# Substitutions in a nanobody against a Bacteroidota nucleotidyltransferase domain

The target is a nucleotidyltransferase domain-containing protein from Bacteroidota, and the binder is a nanobody, numbered sequentially along its chain. All structures and binding effects here are computed, not measured.

Target sequence: MKEVDPYFQNGLEDLIQLCQELAIEELYFFGSAIDGRFKPGQSDLDVLVKTALSDISHIVPLSVGLRKIYGTPVDVFHSAWPLHPELAAYLLHNKVKVYPPKVKLAETTAPAVE

Starting nanobody: QVQLVESGGGLVQAGGSLRLSCAASGADFSNYIMTWFRQAPGKEREFVAAVSWSNGQTTYLPSVKGRFTISRDNAKNTVYLQMSSLKPEDTAVYYCGGGRIRPNGGFREADYWGQGTQVTVSS

Co-folded model of the target and the binder:
Amino acid sequence: MKEVDPYFQNGLEDLIQLCQELAIEELYFFGSAIDGRFKPGQSDLDVLVKTALSDISHIVPLSVGLRKIYGTPVDVFHSAWPLHPELAAYLLHNKVKVYPPKVKLAETTAPAVE
Amino acid sequence: QVQLVESGGGLVQAGGSLRLSCAASGADFSNYIMTWFRQAPGKEREFVAAVSWSNGQTTYLPSVKGRFTISRDNAKNTVYLQMSSLKPEDTAVYYCGGGRIRPNGGFREADYWGQGTQVTVSS
């Protein structure tokens, strides 16, 4: 089971706010951020995003925002963009959803907030 | 090798306008997303606006939306930032940057920047 490296725990609230501001539907970490190999100062953060739009309106500000939060280079992959087939196959089983956070799914009867 | 040269900065009064230019050379930019950033004294570099070279899609920092317009001219390999309704808080060095969608499908903002062009907005 893959888990988000502890390095990223202190930025999760800021990441959630960023995703809300940019109207991101889903955001996943993959690569060294989830497989125990992350080395601060050496490793990059790899993210896969899903948005309602398949354009750049979210990608650049997301990349900039995540680099500001975590201080590491960020590669952003969009689910609607063509991906190398080996990466696409890898991502079927090797990613961790970071947004929306799973903790808020504990109350299935909670009223929707608009 | 990619080269980016900014120009068009200057001193203007609040409410004024400026047009920044970024001349790009040294690559095929068809898979690039071109970006304006700014950095005020004592602050971190801040995203301002971006445009996709291939299809012209844009995005903006919320505080500049409606006042700034980013565009590109593919024939001249040039990106523009039209700034209007300028405010003192827009005072910064403005940098042009580029990022590319790599063959693996990922986007990373590039580490290469132009030398910057100073914009100073007086009250």
């Amino acid at each position: 089971m893959k888990e988000v490296d502890p390095y990223f725990q202190n930025g999760l609230e800021d990441l959630i706010q960023l995703c809300q501001e940019l109207a991101i539907e889903e955001l996943y970490f993959f690569g060294s951020a989830i497989d125990g190999r992350f080395k601060p100062g050496q490793s990059d953060l790899d993210v896969l995003v899903k948005t309602a739009l398949s354009d750049i309106s979210h990608i650049v500000p997301l990349s900039v925002g995540l680099r500001k939060i975590y201080g590491t280079p960020v590669d952003v992959f969009h689910s609607a963009w063509p991906l190398h087939p080996e990466l696409a196959a890898y991502l079927l089983h090797n990613k961790v959803k970071v947004y929306p956070p799973k903790v808020k799914l504990a109350e299935t009867t909670a009223p929707a907030v608009e | 090798q990619v080269q980016l040269v900014e120009s068009g900065g200057g001193l203007v009064q609040a409410g004024g306008s400026l047009r920044l230019s970024c001349a790009a050379s040294g690559a095929d930019f068809s898979n690039y997303i071109m970006t304006w950033f700014r950095q005020a004294p004592g602050k971190e570099r801040e995203f301002v606006a971006a445009v996709s070279w291939s299809n012209g899609q844009t995005t903006y920092l919320p505080s500049v939306k409606g006042r700034f317009t980013i565009s590109r001219d593919n024939a001249k390999n040039t990106v523009y930032l039209q700034m209007s309704s300028l405010k003192p808080e827009d005072t910064a060095v403005y940098y042009c940057g580029g990022g590319r969608i790599r063959p693996n499908g990922g986007f990373r903002e590039a580490d290469y920047w132009g030398q910057g062009t100073q914009v100073t907005v007086s009250s």

The nanobody's CDR1, CDR2 and framework cover the target's Ile56 and its helical residues Val60, Pro61 and Val64. In CDR3, Phe107 lies among target Ile59, Val60, Ser63 and Trp81, with a backbone hydrogen bond to the strand residue Val76. Nearby, nanobody arginines pair with target Asp44 and Asp75.

Each round modifies the current lead, the best design so far, and is compared with it. Substituted residues always belong to the nanobody.

## Round 1: Gly106→Pro

Gly106 in CDR3 only grazes target Val76 and Phe77. With proline, predicted affinity is lower, and the lead stays. Proline reaches target Asp75 and Phe77, but nanobody Phe47 loses target Pro61 and Asn104 loses target Phe77. The rigid ring may distort the loop.

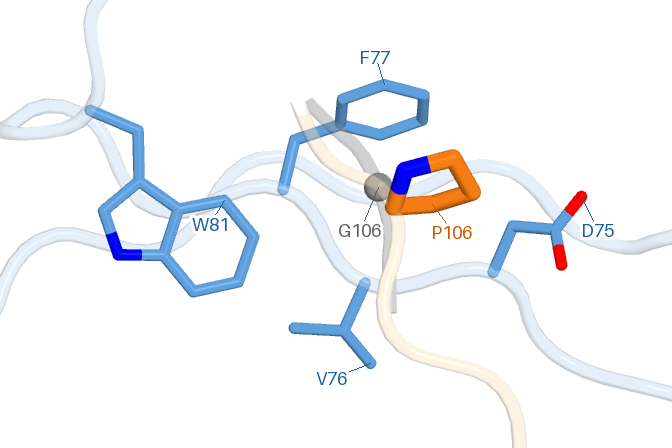
Gly106→Pro beside target Asp75, Val76 and Phe77, with the old side chain gray, the new one orange and target residues blue. Only one of the repeated predictions is pictured each time, with dashes for its possible hydrogen bonds; a bond that most other predictions lack is treated as absent in the text.

## Round 2: Asp111→Thr

Asp111 in CDR3 brushes target Arg67. Threonine leaves predicted affinity about the same and is not kept. Its contact is equally faint, suggesting that the charge contributes little in this design.

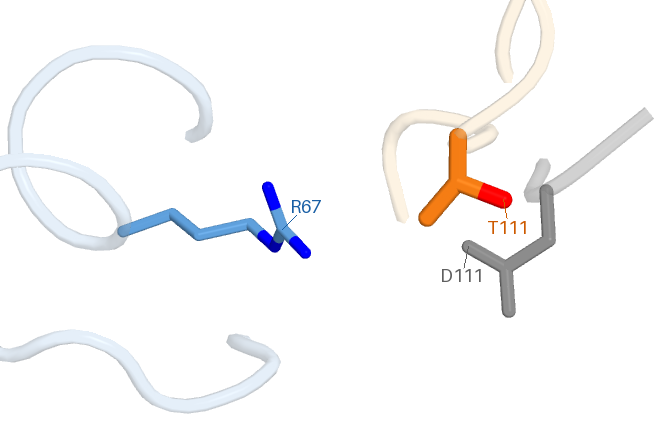
Asp111→Thr near target Arg67.

## Round 3: Ser52→Ile, Phe107→Ile, Glu109→Asp

Ser52 in CDR2 touches target Ile56, Phe107 occupies the patch by Trp81, and Glu109 in CDR3 rests on target Val64. The combination is predicted to weaken binding sharply and is dropped. No reliable pose emerges, so the cause is unresolved.

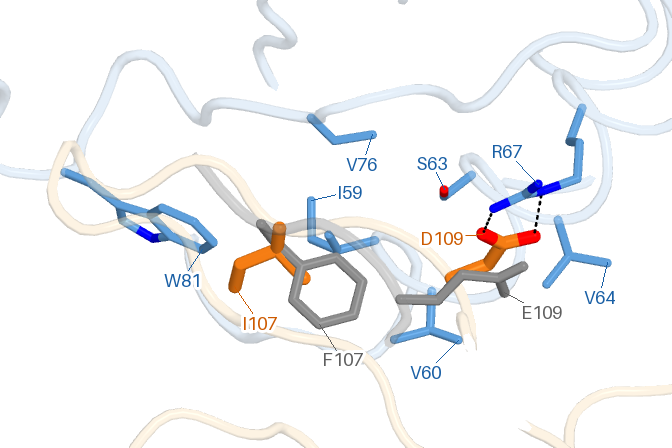
Phe107→Ile and Glu109→Asp with target Ile59, Val60, Val64 and Trp81.

## Round 4: Ala50→Arg

Ala50 in CDR2 lightly touches target Val60. Arginine is expected to hurt badly and is discarded. The complex cannot be modelled with confidence, plausibly because a long, charged side chain fits poorly against this hydrophobic surface.

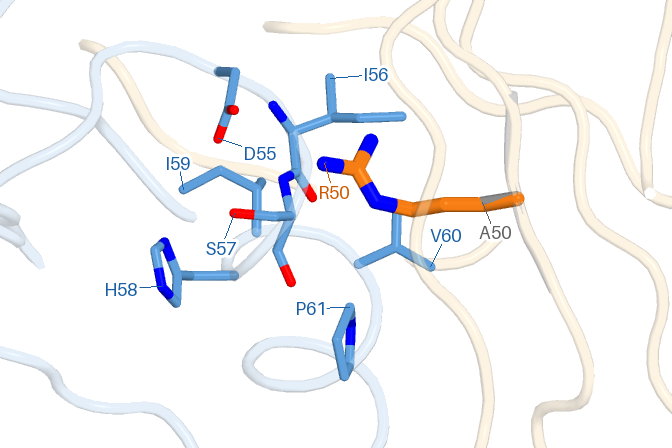
Ala50→Arg laid onto the earlier design's pose, near target Ile56, Val60 and Pro61.

## Round 5: Asn104→Tyr

Asn104 in CDR3 lies against target Phe77. The modelled interaction is essentially unchanged with tyrosine, so asparagine stays. The ring meets target Pro82, Leu83 and His84 instead, apparently trading one contact surface for another.

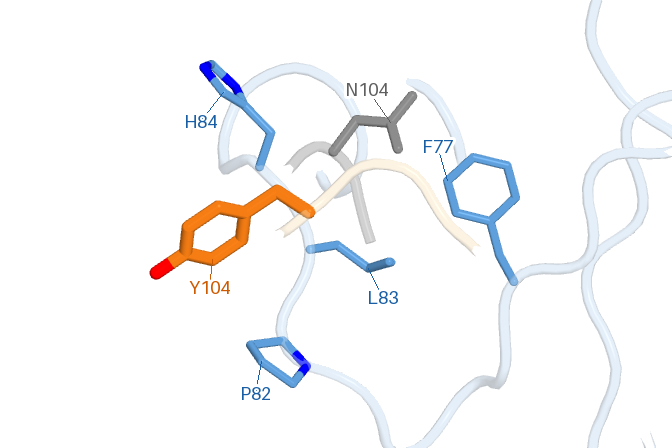
Asn104→Tyr with target Phe77, Pro82, Leu83 and His84.

## Round 6: Ala50→Tyr, Val51→Glu, Gly105→Trp

Ala50 skims target Val60, neighboring Val51 has no stable target contact, and Gly105 in CDR3 grazes target Val76, Phe77 and Trp81. Predicted affinity is much lower, and the set is dropped. The pose is uncertain. Crowding or a charge at the normally inward-facing position 51 could be responsible.

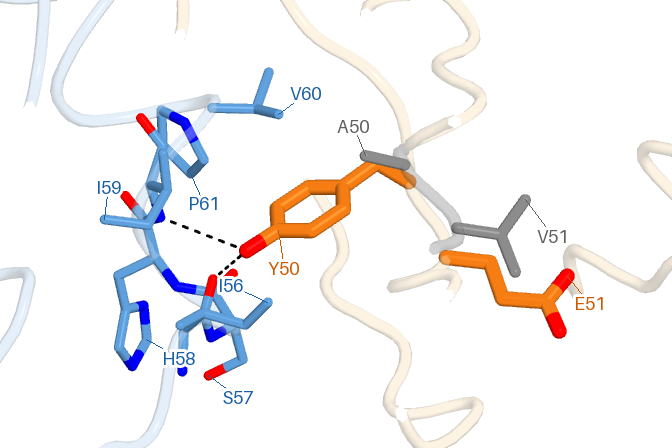
Ala50→Tyr and Val51→Glu near target Ile56, Val60 and Pro61.

## Round 7: Thr35→Tyr, Ala50→Tyr, Gly105→Leu

Thr35 in CDR1 contacts target Val60, while Ala50 and Gly105 sit lightly against the target. These substitutions are expected to reduce affinity greatly and are not kept. Again there is no dependable pose. Rounds 6 and 7 both enlarge positions 50 and 105, suggesting limited room at one or both.

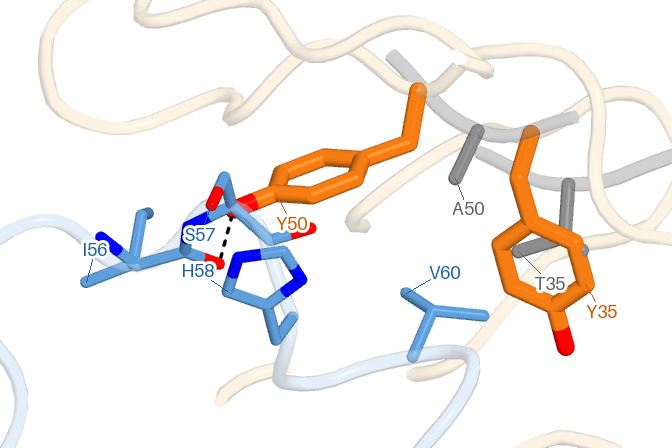
Ala50→Tyr and Thr35→Tyr near target Ile56 and Val60.

## Round 8: Phe107→Tyr

Phe107 packs against target Ile59, Val60, Ser63 and Trp81. Tyrosine is predicted to strengthen binding, and this variant becomes the current lead. It keeps those contacts and the backbone bond to target Val76, while nanobody Gln57 gains target Ile56. The hydroxyl shows no new hydrogen bond, so the contacts do not fully explain the gain.

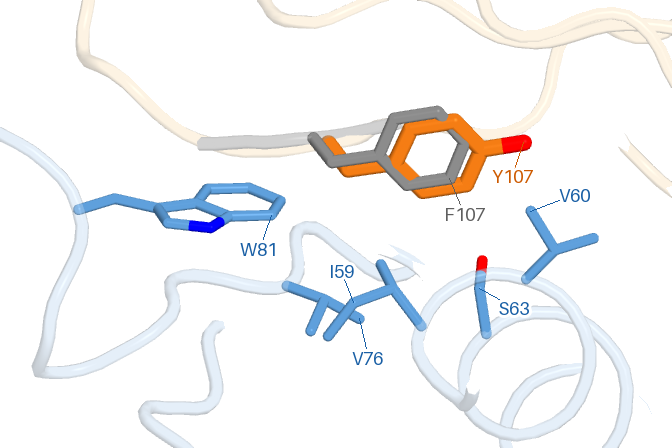
Phe107→Tyr among target Ile59, Val60, Ser63, Val76 and Trp81.

## Round 9: Tyr107→Asn

Tyr107 occupies that same largely hydrophobic patch. With asparagine the modelled interaction gets far weaker, so tyrosine stays. Asparagine hydrogen-bonds to the target's Val76 backbone and touches Trp81, but loses Ile59, Val60 and Ser63. The pose shifts, breaking a salt bridge between nanobody Glu44 and target Lys68 and bringing nanobody Arg45 near the like-charged target Arg67. Hydrogen bonding apparently cannot replace the ring's packing.

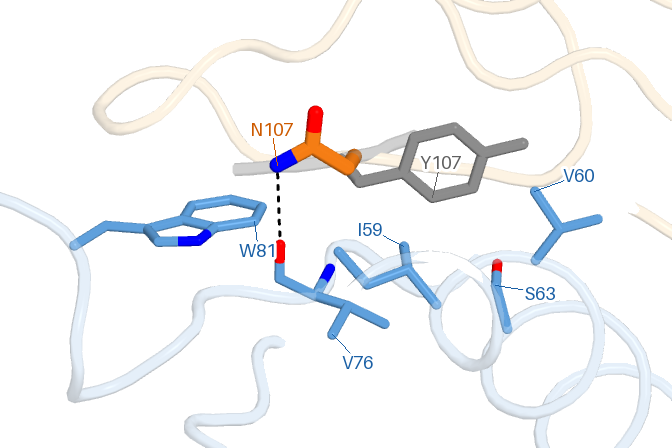
Tyr107→Asn among target Ile59, Val60, Ser63, Val76 and Trp81.

## Round 10: Met34→Ile, Thr59→Asp, Gly106→Ser

Met34 in CDR1 has no stable target contact. Thr59 in CDR2 touches target Ile56 and Ser57, bonding to the latter's backbone, and Gly106 grazes target Val76 and Phe77. Together the substitutions are expected to enhance affinity, and all are carried forward.

Asp59 still touches target Ser57 but now bonds to the backbone of His58, a role that suits a carboxylate. Ser106 reaches target Asp75 and Phe77 as proline did, perhaps without straining the loop. Ile34 remains out of contact. Their individual contributions cannot be separated.

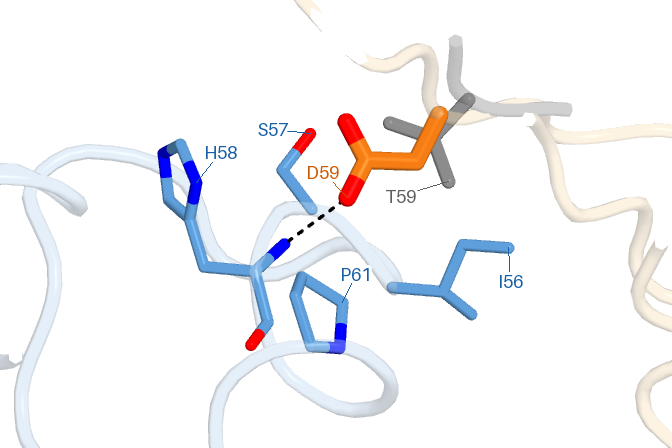
Thr59→Asp beside target Ile56, Ser57 and His58.

## Round 11: Asn104→Asp, Tyr107→Trp, Glu109→Ser

Asn104 touches target Phe77, Tyr107 fills its patch, and Glu109 rests on target Val64. Predicted affinity is far lower, and the lead is unchanged. Asp104 and Trp107 keep their predecessors' contacts, while Ser109 only skims target Ser63 and Val64. That modest difference does not readily explain so large a drop.

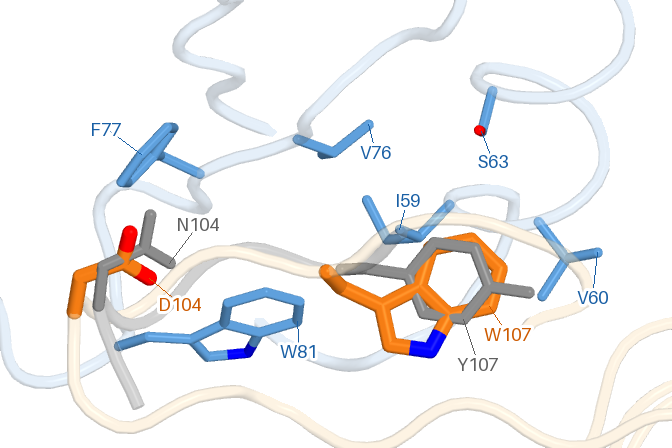
Tyr107→Trp and Asn104→Asp with target Ile59, Val60, Phe77 and Trp81.

## Round 12: Gln57→Tyr, Arg102→Leu, Glu109→Leu

Gln57 in CDR2 touches target Asp55 and Ile56, Arg102 in CDR3 pairs with target Asp75, and Glu109 meets target Val64. The set is expected to hurt substantially and is dropped. Leu109 keeps Val64 and adds a backbone hydrogen bond to target Arg67, but Tyr57 loses Ile56 and Leu102 cannot form the salt bridge. That missing charge pair is a plausible contributor.

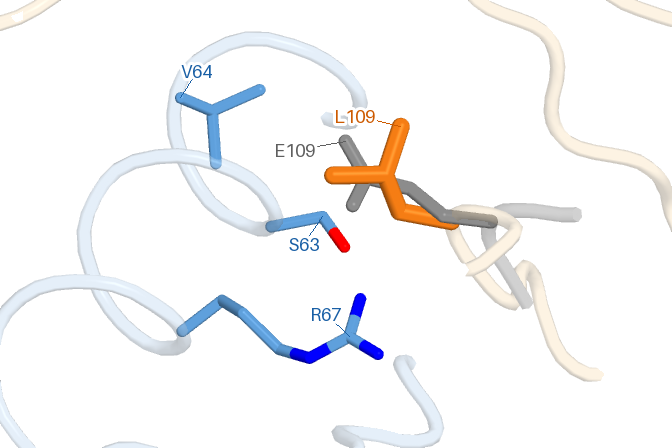
Glu109→Leu beside target Ser63, Val64 and Arg67.

## Round 13: Gln57→Arg, Asn104→Asp, Tyr107→Ile

Gln57 lies on target Asp55 and Ile56, Asn104 on Phe77, and Tyr107 between the helix and Trp81. The modelled interaction gets much weaker, and none is kept. Arg57 trades target Ile56 for a salt bridge with Asp55, and Asp104 keeps Phe77. Ile107 loses target Val60 and Ser63, and nanobody Glu44 loses target Lys68. Despite small gains elsewhere, incomplete filling at 107 may be costly, though Asp104, shared with round 11, is also suspect.

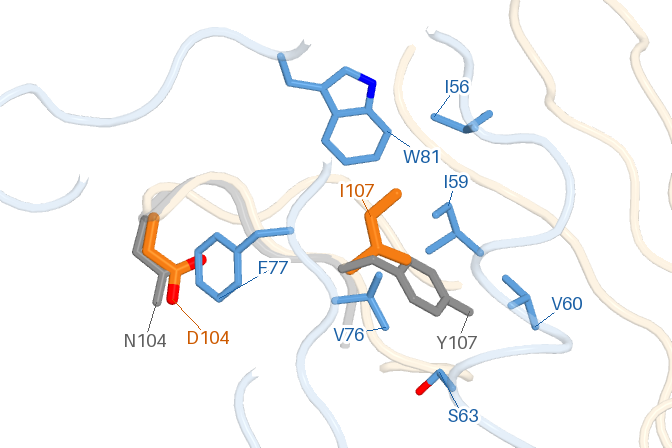
Tyr107→Ile and Asn104→Asp with target Val60, Ser63, Phe77 and Trp81.

## Round 14: Ile33→Asn

Ile33 in CDR1 packs against target Ile56. Asparagine is predicted to weaken binding severely, so isoleucine stays. No trustworthy pose remains, suggesting that this hydrophobic pairing helps seat the nanobody.

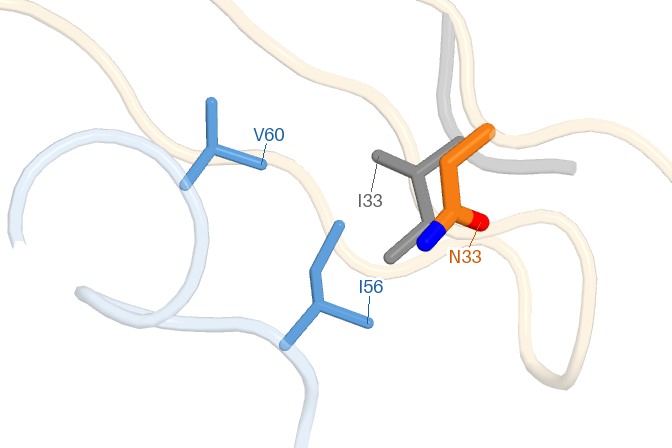
Ile33→Asn laid onto the earlier design's pose, near target Ile56 and Val60.

## Round 15: Asp59→Thr, Ser106→Gly, Tyr107→Phe

These substitutions restore starting residues. Asp59 bonds to target His58, Ser106 touches target Asp75 and Phe77, and Tyr107 sits in its patch. The reversal is expected to reduce affinity and is not adopted. The His58 bond disappears, Gly106 makes only faint contact, Phe107 loses target Ser63, and nanobody Glu44 loses target Lys68. Ile34 alone apparently cannot sustain the earlier gains.

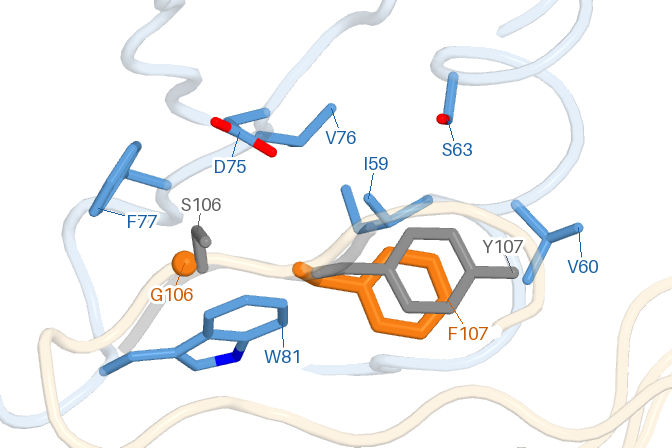
Tyr107→Phe and Ser106→Gly with target Ser63, Asp75, Phe77 and Trp81.

## Round 16: Gln57→Pro, Arg102→Leu, Arg108→Tyr

Gln57 touches target Asp55 and Ile56. In CDR3, Arg102 pairs with target Asp75, and Arg108 with both Asp44 and Asp75. Predicted affinity is drastically lower, and the lead stays. The pose is unreliable. Leaving these aspartates without partners is a likely cause, although proline could also disturb CDR2.

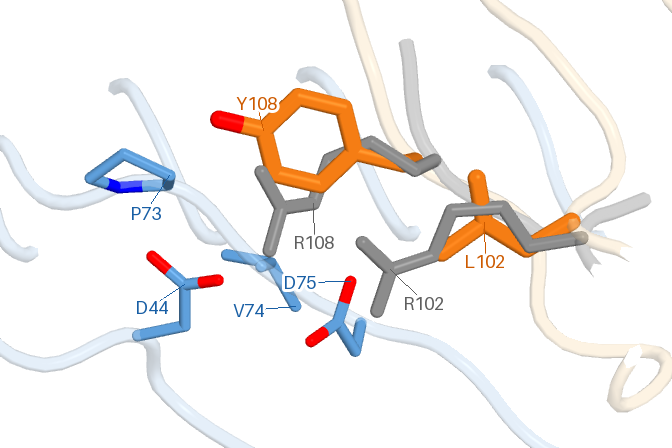
Arg108→Tyr and Arg102→Leu near target Asp44 and Asp75.

## Round 17: Thr35→Phe, Pro103→Ser, Ala110→Thr

Thr35 contacts target Val60, while Pro103 and Ala110 in CDR3 have no stable target contact. The combination is expected to help and becomes the current lead. Phe35 packs against Val60, now joined by nanobody Phe37 and Ala50. Ser103 stays clear of the target, and Thr110 brushes target Arg67. Fuller hydrophobic cover of Val60 is a plausible reason, though no substitution is tested alone.

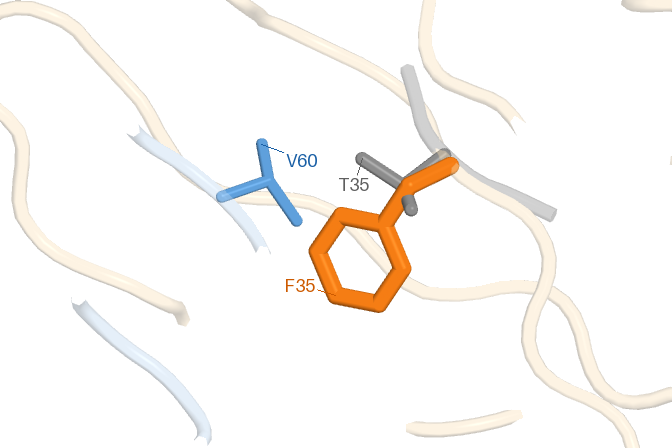
Thr35→Phe against target Val60.

## The resulting design

The best design overall combines Met34→Ile, Thr35→Phe, Thr59→Asp, Pro103→Ser, Gly106→Ser, Phe107→Tyr and Ala110→Thr. Its predicted affinity is far higher than at the start, and its interface is modelled with confidence.

Final nanobody: QVQLVESGGGLVQAGGSLRLSCAASGADFSNYIIFWFRQAPGKEREFVAAVSWSNGQTDYLPSVKGRFTISRDNAKNTVYLQMSSLKPEDTAVYYCGGGRIRSNGSYRETDYWGQGTQVTVSS

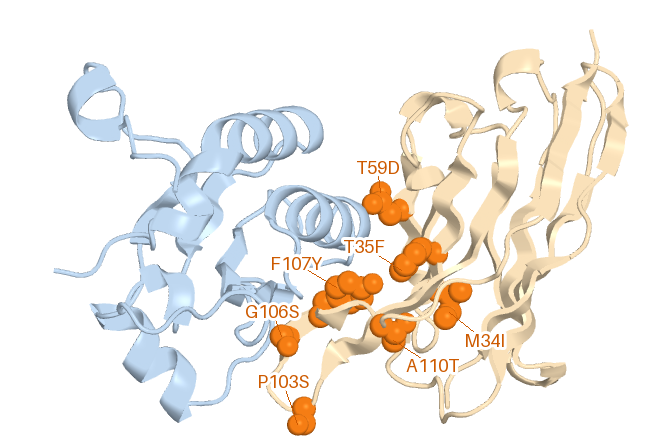
The final complex, with the target pale blue, the nanobody pale orange and side chains that differ from the start as orange spheres.

## What this target wants

The predictions favor hydrophobic cover of target Ile56 by nanobody Ile33, and of target Val60 by Phe35, Phe37, Phe47 and a small Ala50. At nanobody position 107 they favor an aromatic ring, preferably tyrosine, against the helix, with its backbone bonded to target Val76.

Around this core, the preferred design pairs nanobody Arg102 and Arg108 with the target's Asp75 and Asp44 patch. Nanobody Glu44 meets target Lys68, and Glu109 and Asp111 meet target Arg67. Nanobody Asp59 and Ser106 add contacts, though their support comes only from grouped changes.

The predictions argue most directly against asparagine at nanobody positions 33 or 107, arginine at 50 and proline at 106. With less certainty, they also disfavor bulky residues at 50 and 105, aspartate at 104, and removal of the CDR3 arginines.